# Nanobody replacements against a Bacteroidota thioredoxin family protein

The target is a thioredoxin family protein from Bacteroidota, possibly one domain of it.

Target sequence: MEEKEPIVIEMYYTLSCPNCRVFKQLLKDVLPQFGNKFILRMSLANSPRGMIKTMKLGIYAVPALLIDNQIVFKSVPEKAQLIDILEKF

Starting nanobody (VHH), numbered sequentially along the chain: QVQLQESGGGLVQAGGSLRLSCAASAATLSTYAVGWYRQAPGKERAAAAAALSDGLTRAADSVKGRFTISRDNAKNTVYLQMNSLKPEDTAVYYCAAEDESVTGSIYWGQGTQVTVSS

Predicted structure:
């Protein structure tokens, strides 16, 4: 197996966001089946970095999920939808 | 790991200016995103301004054109220049630094009070 940098999955969230917790748990349930292919970054939308990144990406609601710096979901997907998209990377 | 200490708060009349400083220790801020936040009595803490390590900045709409974030990497210090101050700017101001890596952490200062009198 070639050693490659894992593909970054990034989820923008806030501390008072119940759906963000649901999405985080879904990612925890799904990501292990992909081994080392992905790495999950949890990003506070109103943090120093998040404040600038969300502006540039046009993100104005959470949760928002990015794969390889592209917005893929703006809400919690069905498990099958998440798996289907992760398989395309 | 990063320790942050704010200074420069105080009492100022409306229309005046203040410059807040945030000195960092235990780590170098040059690779961190930095920001200033404020919390007024009875309100949630809100972002005022932020800067990435590459120099991109953003100010919140409520302070745009009046507040400017900057940093001096040689002094390991972040600044907030506040101009045209209004009574509604009265708040405790907090400095934050965020590791921009995938596993990044956010570090917060203890806050400095800014009071703007009419």
């Amino acid at each position: 197996m070639e050693e490659k940098e894992p593909i970054v999955i990034e989820m923008y969230y806030t501390l008072s966001c119940p759906n963000c917790r649901v999405f985080k748990q879904l990612l925890k349930d799904v990501l292990p089946q992909f081994g080392n292919k992905f790495i999950l970054r949890m990003s506070l939308a109103n943090s120093p970095r998040g404040m600038i990144k969300t502006m540039k990406l046009g993100i104005y609601a959470v949760p928002a999920l990015l794969i390889d710096n592209q917005i893929v979901f703006k809400s919690v997907p069905e498990k099958a939808q998440l798996i289907d998209i992760l398989e395309k990377f | 790991q990063v320790q942050l200490q704010e200074s420069g708060g105080g009492l100022v009349q409306a229309g005046g200016s203040l410059r807040l400083s945030c000195a960092a220790s235990a780590a170098t801020l040059s690779t961190y995103a930095v920001g200033w936040y404020r919390q007024a009595p009875g309100k949630e803490r809100a972002a005022a301004a932020a800067a990435l390590s590459d120099g991109l900045t953003r100010a919140a709409d409520s302070v745009k054109g009046r507040f400017t974030i900057s940093r001096d990497n040689a002094k390991n210090t972040v600044y907030l220049q506040m101009n045209s101050l209004k009574p509604e700017d009265t708040a405790v101001y907090y400095c934050a630094a965020e590791d921009e890596s995938v596993t990044g952490s956010i570090y917060w200062g203890q806050g400095t009070q800014v009071t703007v009198s009419s």

All structures and binding changes described here are computational predictions, not experimental observations.

## Binder positions facing the target's P48

Trial 1. The binder's A50, in CDR2, rests against the target's P48, M51 and I52, while S101, in CDR3, makes a backbone hydrogen bond to target R41. What does A50->H + S101->D do?

Result: The variant ranks far lower than the parent sequence, the best design so far, and cannot be placed reliably on the target. Histidine may crowd alanine's small space, but the aspartate could also be responsible.

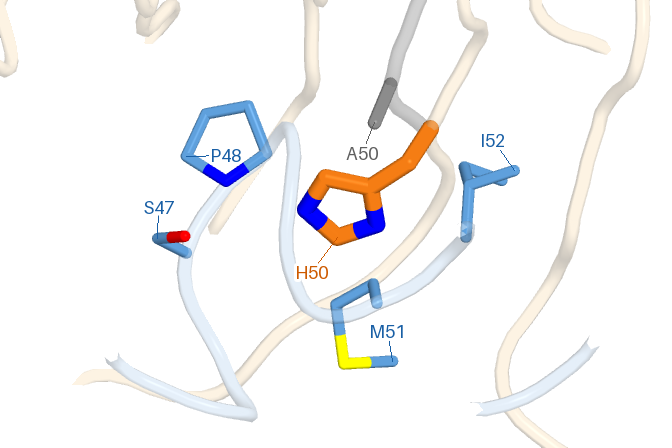
A50->H near target S47, P48, M51 and I52, with the old side chain gray, the new one orange and target residues blue. Dashes in these pictures mark polar contacts in a single prediction; only those that persist from model to model count as bonds in the text.

Trial 2. In CDR1, A33 lies against the target's P48 and R49. How does A33->V fare?

Result: It is expected to be a much weaker binder, and its position on the target is uncertain. Valine adds only two methyl groups, which suggests there is little spare room here.

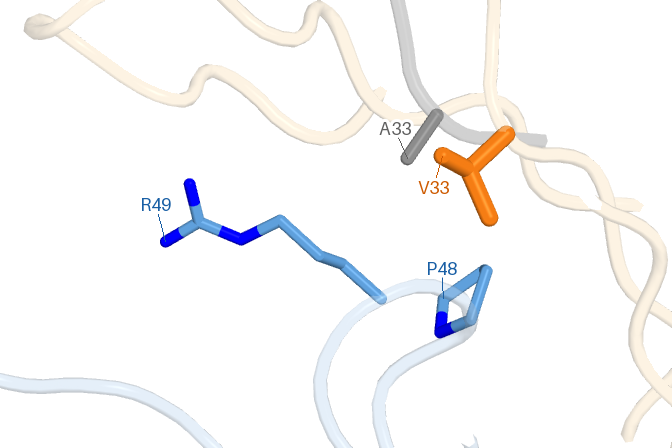
A33->V beside target P48 and R49.

## CDR3 and the end of CDR2

Trial 3. The binder's S101 bonds to target R41 through its backbone. What follows from S101->G?

Result: This design ranks higher and becomes the parent sequence. Glycine keeps the hydrogen bond, so the contacts do not explain the gain, though a freer backbone may let the loop settle more comfortably.

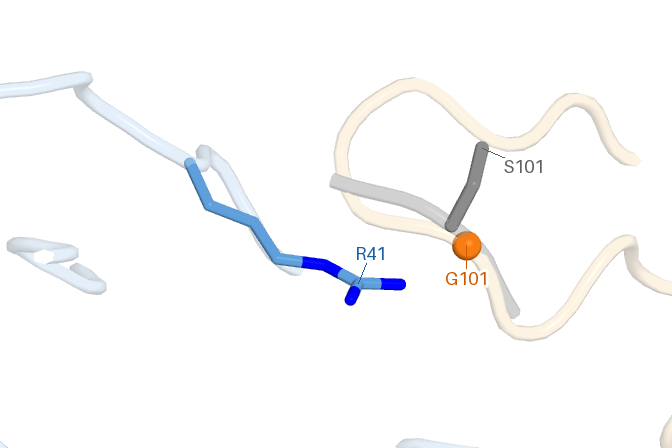
S101->G with target R41.

Trial 4. R58, in CDR2, hydrogen-bonds to the backbone of target M51 and leans on M51 and M55. T103, in CDR3, has no lasting target contact. What is the effect of R58->F + T103->D?

Result: The variant is expected to be a stronger binder, and both replacements join the parent sequence. F58 gives up the hydrogen bond and lies against target M51 and I52, a nonpolar surface suited to an aromatic ring. D103 makes no lasting contact either.

Elsewhere, the binder's E98 gains a salt bridge to target R41, D99 takes over from E100 in making a backbone hydrogen bond to R41, and E100 meets target R49. The binder's A50 loses touch with target M51 and I52. Better nonpolar packing and a rearranged CDR3 may both contribute, and neither replacement can be credited alone.

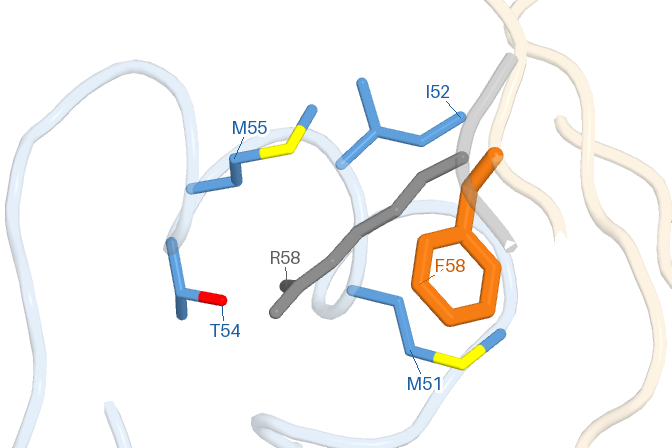
R58->F among target M51, I52, T54 and M55.

Trial 5. The binder's E98 now forms that salt bridge, hydrogen-bonds to target S47 and the R49 backbone, and rests on P48 and R49. G101 keeps its backbone bond to R41. Where does E98->D + G101->S rank?

Result: Far lower, with no dependable binding arrangement. The starting design accommodated serine at 101, so suspicion falls mainly on aspartate, which keeps the charge but may be too short to reach glutamate's partners.

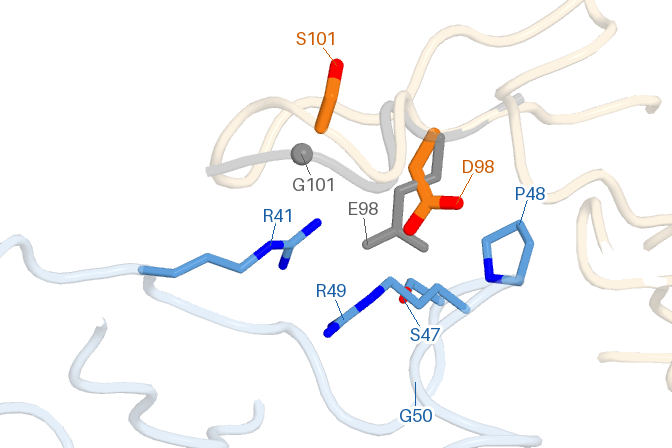
E98->D + G101->S overlaid on the parent's pose, with target R41, S47, P48, R49 and G50.

## CDR2 and CDR3 along the target's helix and strand

Trial 6. In the parent sequence, the binder's A50 sits against target P48. What happens with A50->P?

Result: A much weaker binder is expected, and no convincing complex emerges. Proline is compact, but it restricts the backbone and lacks an amide hydrogen, so it may distort the strand carrying this position.

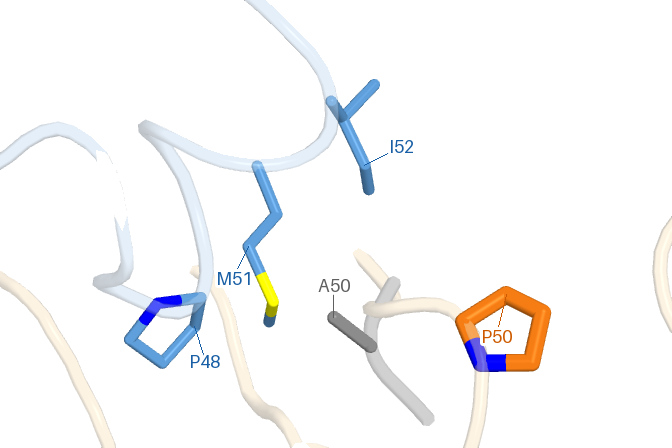
A50->P overlaid on the parent's pose, near target P48, M51 and I52.

Trial 7. L52, in CDR2, contacts the target's R49 and I52, and A96, at the base of CDR3, only grazes target P48. How does L52->I + A96->L compare?

Result: The pair ranks far lower. The new isoleucine keeps leucine's partners and L96 presses on P48, so added contact is no guarantee of improvement. Crowding at 96 or isoleucine's branching near the backbone could be the cause.

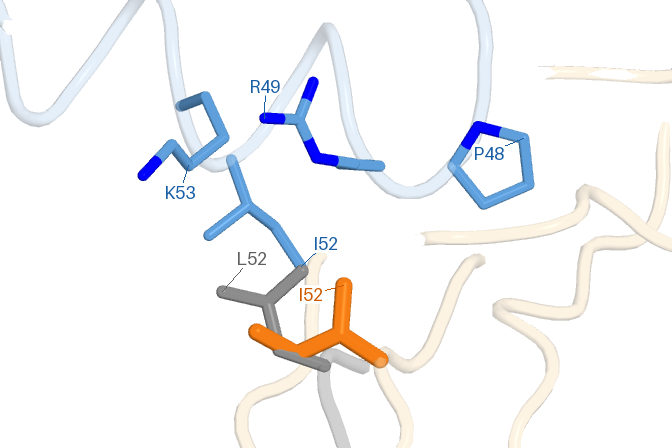
The binder's L52->I with target P48, R49, I52 and K53.

Trial 8. In CDR3, V102 now lies against target I39, and G104 just brushes R41. What comes of V102->S + G104->A?

Result: This variant is expected to be a far weaker binder. S102 leaves I39 and only skims R41, while A104 lightly touches target R41 and M42. The binder's A50 regains target I52, but the E98 salt bridge, the D99 backbone bond and the contact of E100 with R49 disappear. Losing valine's nonpolar anchor or glycine's flexibility may have shifted the loop.

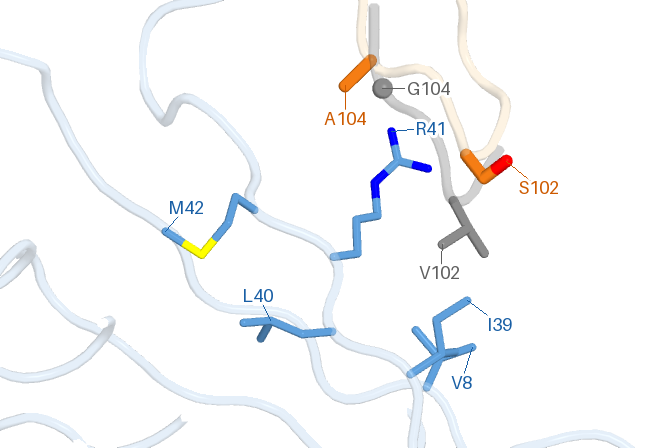
V102->S + G104->A with target V8, I39, L40, R41 and M42.

Trial 9. The binder's E98 engages target R41, S47, P48 and R49, and V102 covers I39. What does E98->W + V102->K bring?

Result: It ranks far lower, and the model finds no reliable fit. Tryptophan cannot form the salt bridge, and lysine brings a positive charge close to target R41. Either could disrupt binding.

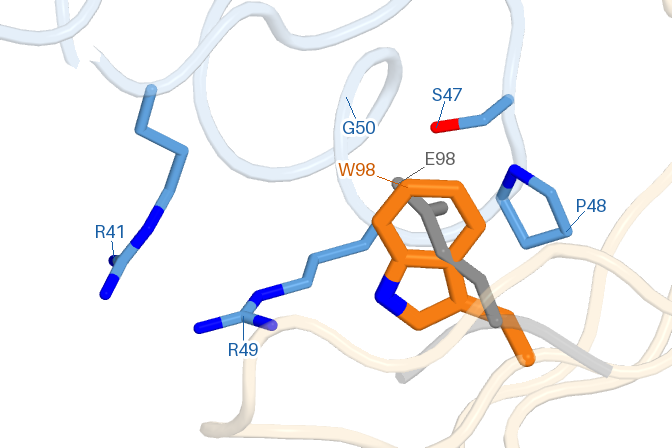
E98->W with target R41, S47, P48, R49 and G50.

Trial 10. The binder's L52 nestles against target R49 and I52. How does L52->F turn out?

Result: The design is expected to be a much weaker binder, with its placement unresolved. Phenylalanine is also nonpolar, so its larger, rigid shape is the likely problem.

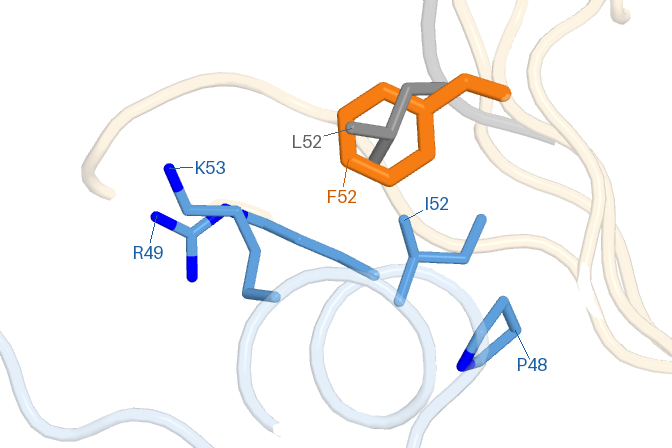
L52->F beside target P48, R49, I52 and K53.

## The rim of the interface

Trial 11. I106, late in CDR3, rests on target L44. What does I106->F change?

Result: The variant ranks lower, though not drastically. The ring contacts target S47 and P48 instead of L44, apparently a poor exchange for the pairing of two aliphatic side chains.

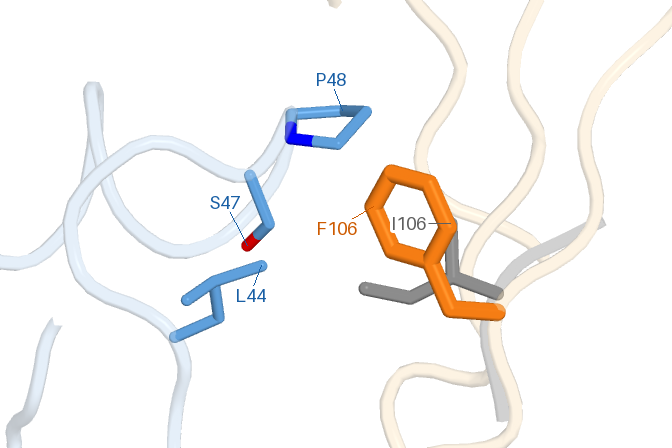
I106->F near target L44, S47 and P48.

Trial 12. L56, in CDR2, touches the target's I52 and K56, while the binder's A96 has only marginal contact with P48. How does L56->W + A96->S fare?

Result: A stronger binder is expected, and both replacements are carried into the parent sequence. W56 keeps the same partners, and its broad ring may cover more of the isoleucine and the lysine's hydrocarbon stem. S96 now sits against P48, perhaps filling a gap too small for leucine. Their separate contributions are unknown.

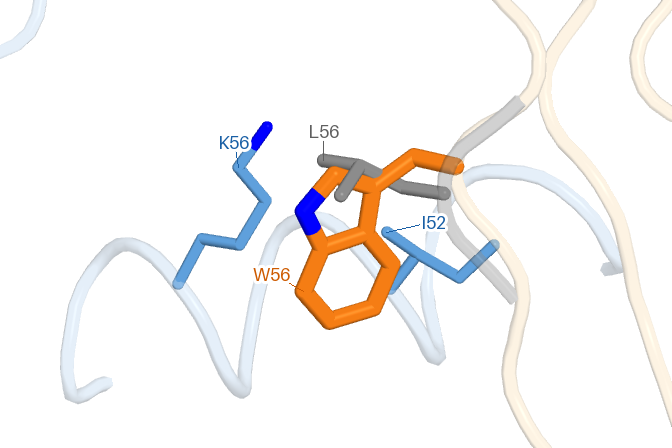
L56->W with target I52 and K56.

Trial 13. The binder's F58 now spans target M51, I52 and M55, and V102 still meets I39. What is the outcome of F58->Y + V102->E?

Result: The design ranks far lower. Y58 keeps M51 and I52 but loses M55. E102 leaves I39 and makes only glancing contact with R41, whose salt bridge to binder E98 is lost. Although an acid near arginine looks attractive, nonpolar contact may matter more at 102; tyrosine's hydroxyl could also be at fault.

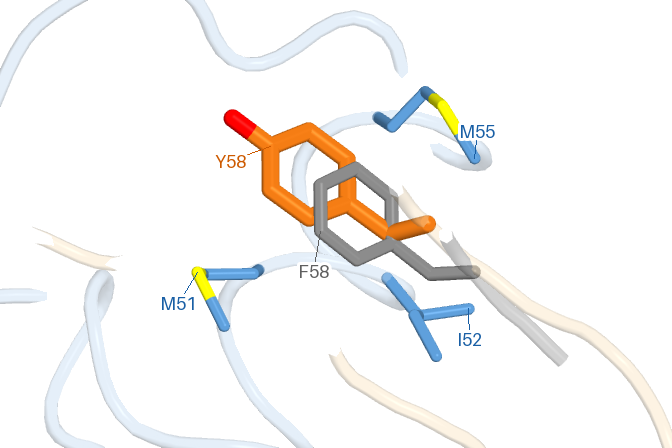
F58->Y with target M51, I52 and M55.

Trial 14. With the binder's F58 on that same patch and V102 on target I39, what does F58->M + V102->N do?

Result: It is expected to be a far weaker binder. M58 retains phenylalanine's partners, but N102 hardly reaches target I39 and R41, and the binder's D99 loses its backbone bond to R41. Every polar replacement at 102 has accompanied a large drop, which points to valine's importance, although none was tested alone.

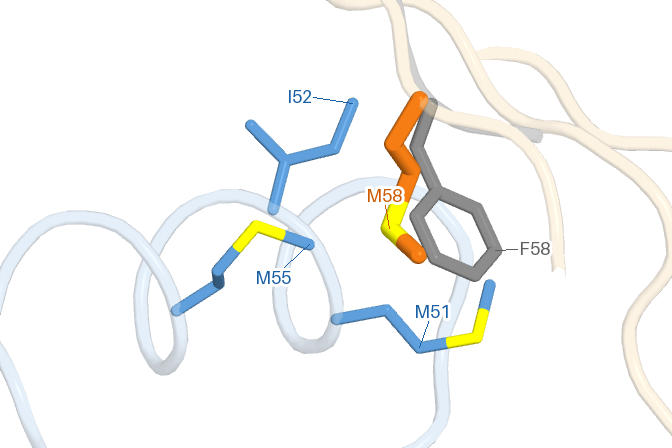
F58->M with target M51, I52 and M55.

## Around the target's P48, R49 and I52

Trial 15. The binder's A50 contacts target P48, and the backbone of D99 hydrogen-bonds to target R41. Where does A50->D + D99->V land?

Result: It ranks far lower and yields no trustworthy complex. Aspartate would put a charge against a nonpolar ring, while valine could alter the shape of CDR3. The two effects cannot be separated.

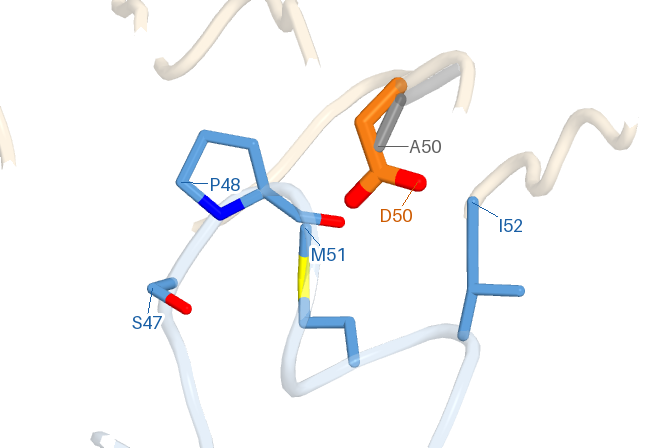
A50->D overlaid on the parent's pose, with target S47, P48, M51 and I52.

Trial 16. G35, at the end of CDR1, makes faint contact with target P48. What follows from G35->P?

Result: The variant is expected to be a much weaker binder, with no clear way of docking. Proline may intrude on the space beside P48 or disturb the nanobody's own strand.

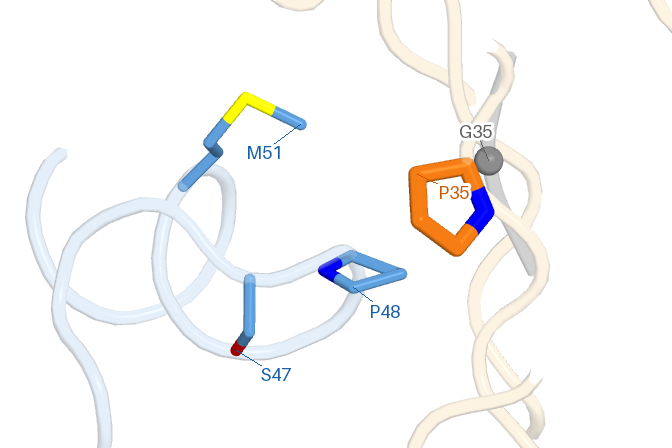
G35->P overlaid on the parent's pose, with target S47, P48 and M51.

Trial 17. E100, in CDR3, lies along target R49. How does E100->Q compare?

Result: This replacement ranks far lower. Q100 still touches R49, but the binder's S96 loses contact with P48. The contacts hardly explain so large a drop. Since the side chains are similar in size, glutamate's charge may matter near target R49 and R41, even without a salt bridge of its own.

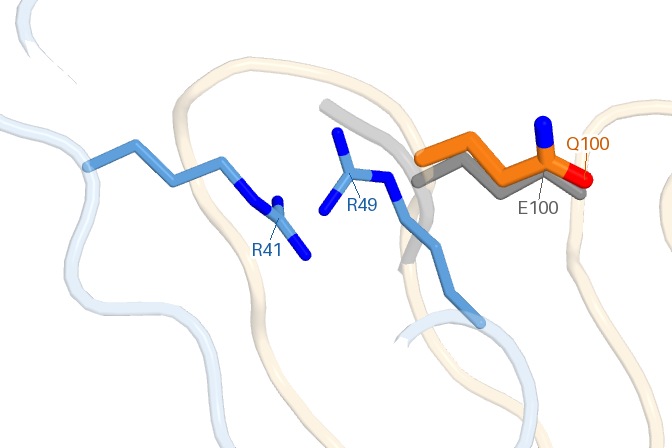
E100->Q with target R41 and R49.

Trial 18. The binder's A51, in CDR2, scarcely touches target I52. What happens with A51->P?

Result: A far weaker binder is expected, and its orientation cannot be settled. With so little direct contact at stake, proline probably disturbs the backbone that positions the binder's neighboring A50 and L52.

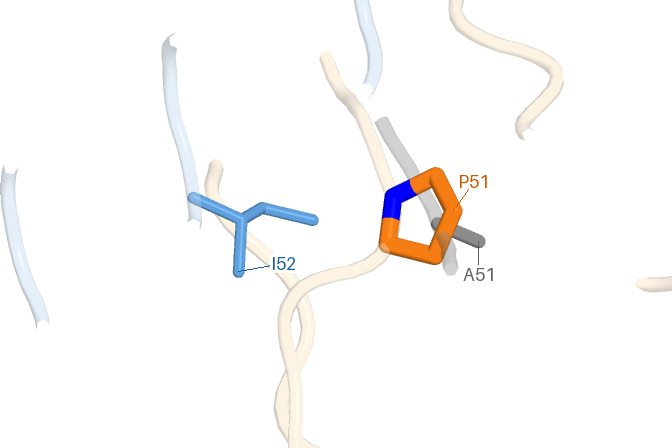
A51->P overlaid on the parent's pose, beside target I52.

Trial 19. The binder's G35 brushes target P48, and S96 rests against it. What is the effect of G35->R + S96->G?

Result: The pair ranks far lower, with no credible bound arrangement. Arginine is probably too large for glycine's place, although removing the serine side chain may also cost contact with P48.

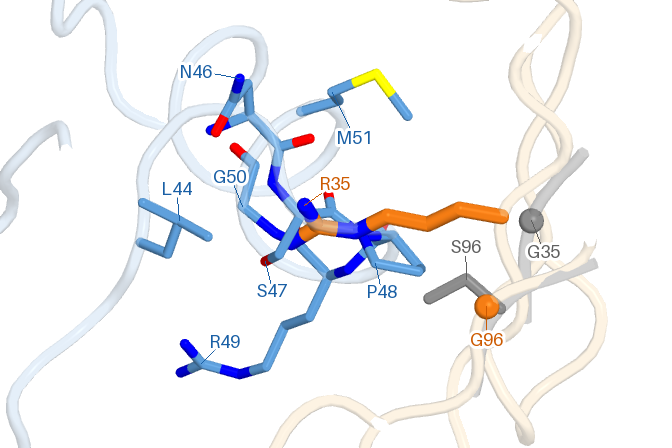
G35->R + S96->G overlaid on the parent's pose, with target L44, N46, S47, P48, R49, G50 and M51.

## What this target wants from a binder

The best design overall comes from trial 12 and carries L56->W + R58->F + A96->S + S101->G + T103->D. It is expected to be a much stronger binder than the starting nanobody, and its interface is predicted with confidence.

Final sequence: QVQLQESGGGLVQAGGSLRLSCAASAATLSTYAVGWYRQAPGKERAAAAAALSDGWTFAADSVKGRFTISRDNAKNTVYLQMNSLKPEDTAVYYCSAEDEGVDGSIYWGQGTQVTVSS

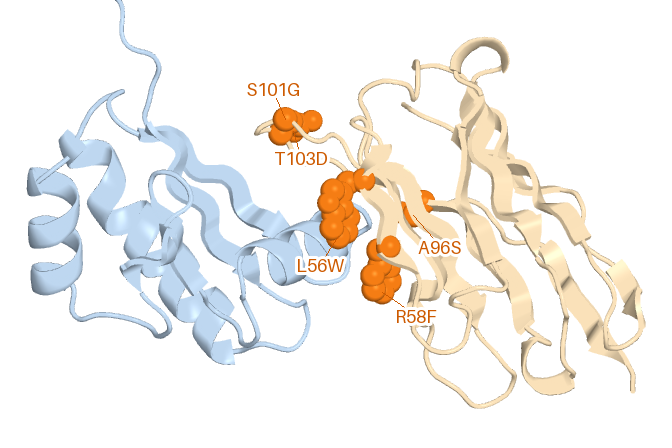
The final complex, with the target pale blue, the binder pale orange and side chains that differ from the start as orange spheres.

Around the target's P48, the predictions favor small binder residues: A33, G35, A50 and S96. Framework Y37 borders this site, hydrogen-bonding to the backbone of target N46 and contacting S47, P48 and M51. Framework A47 also meets M51, though neither framework position was varied.

Along the target's helix, they favor nonpolar side chains of particular shapes: L52 against target R49 and I52, W56 against I52 and K56, and F58 across M51, I52 and M55. The support for both aromatic residues comes from paired replacements.

Near the target's R41 and R49, they favor an acidic CDR3, with glutamate at 98 for its salt bridge and hydrogen bonds, and glutamate at 100. The backbones of D99 and the flexible G101 hold R41, while aliphatic V102 and I106 cover target I39 and L44.

The predictions argue against extra bulk around target P48 and, in the binder, against proline at 35, 50 or 51 and phenylalanine at 52 or 106. They also disfavor removing the charge at 100 and, less certainly, changing E98 or making 102 polar.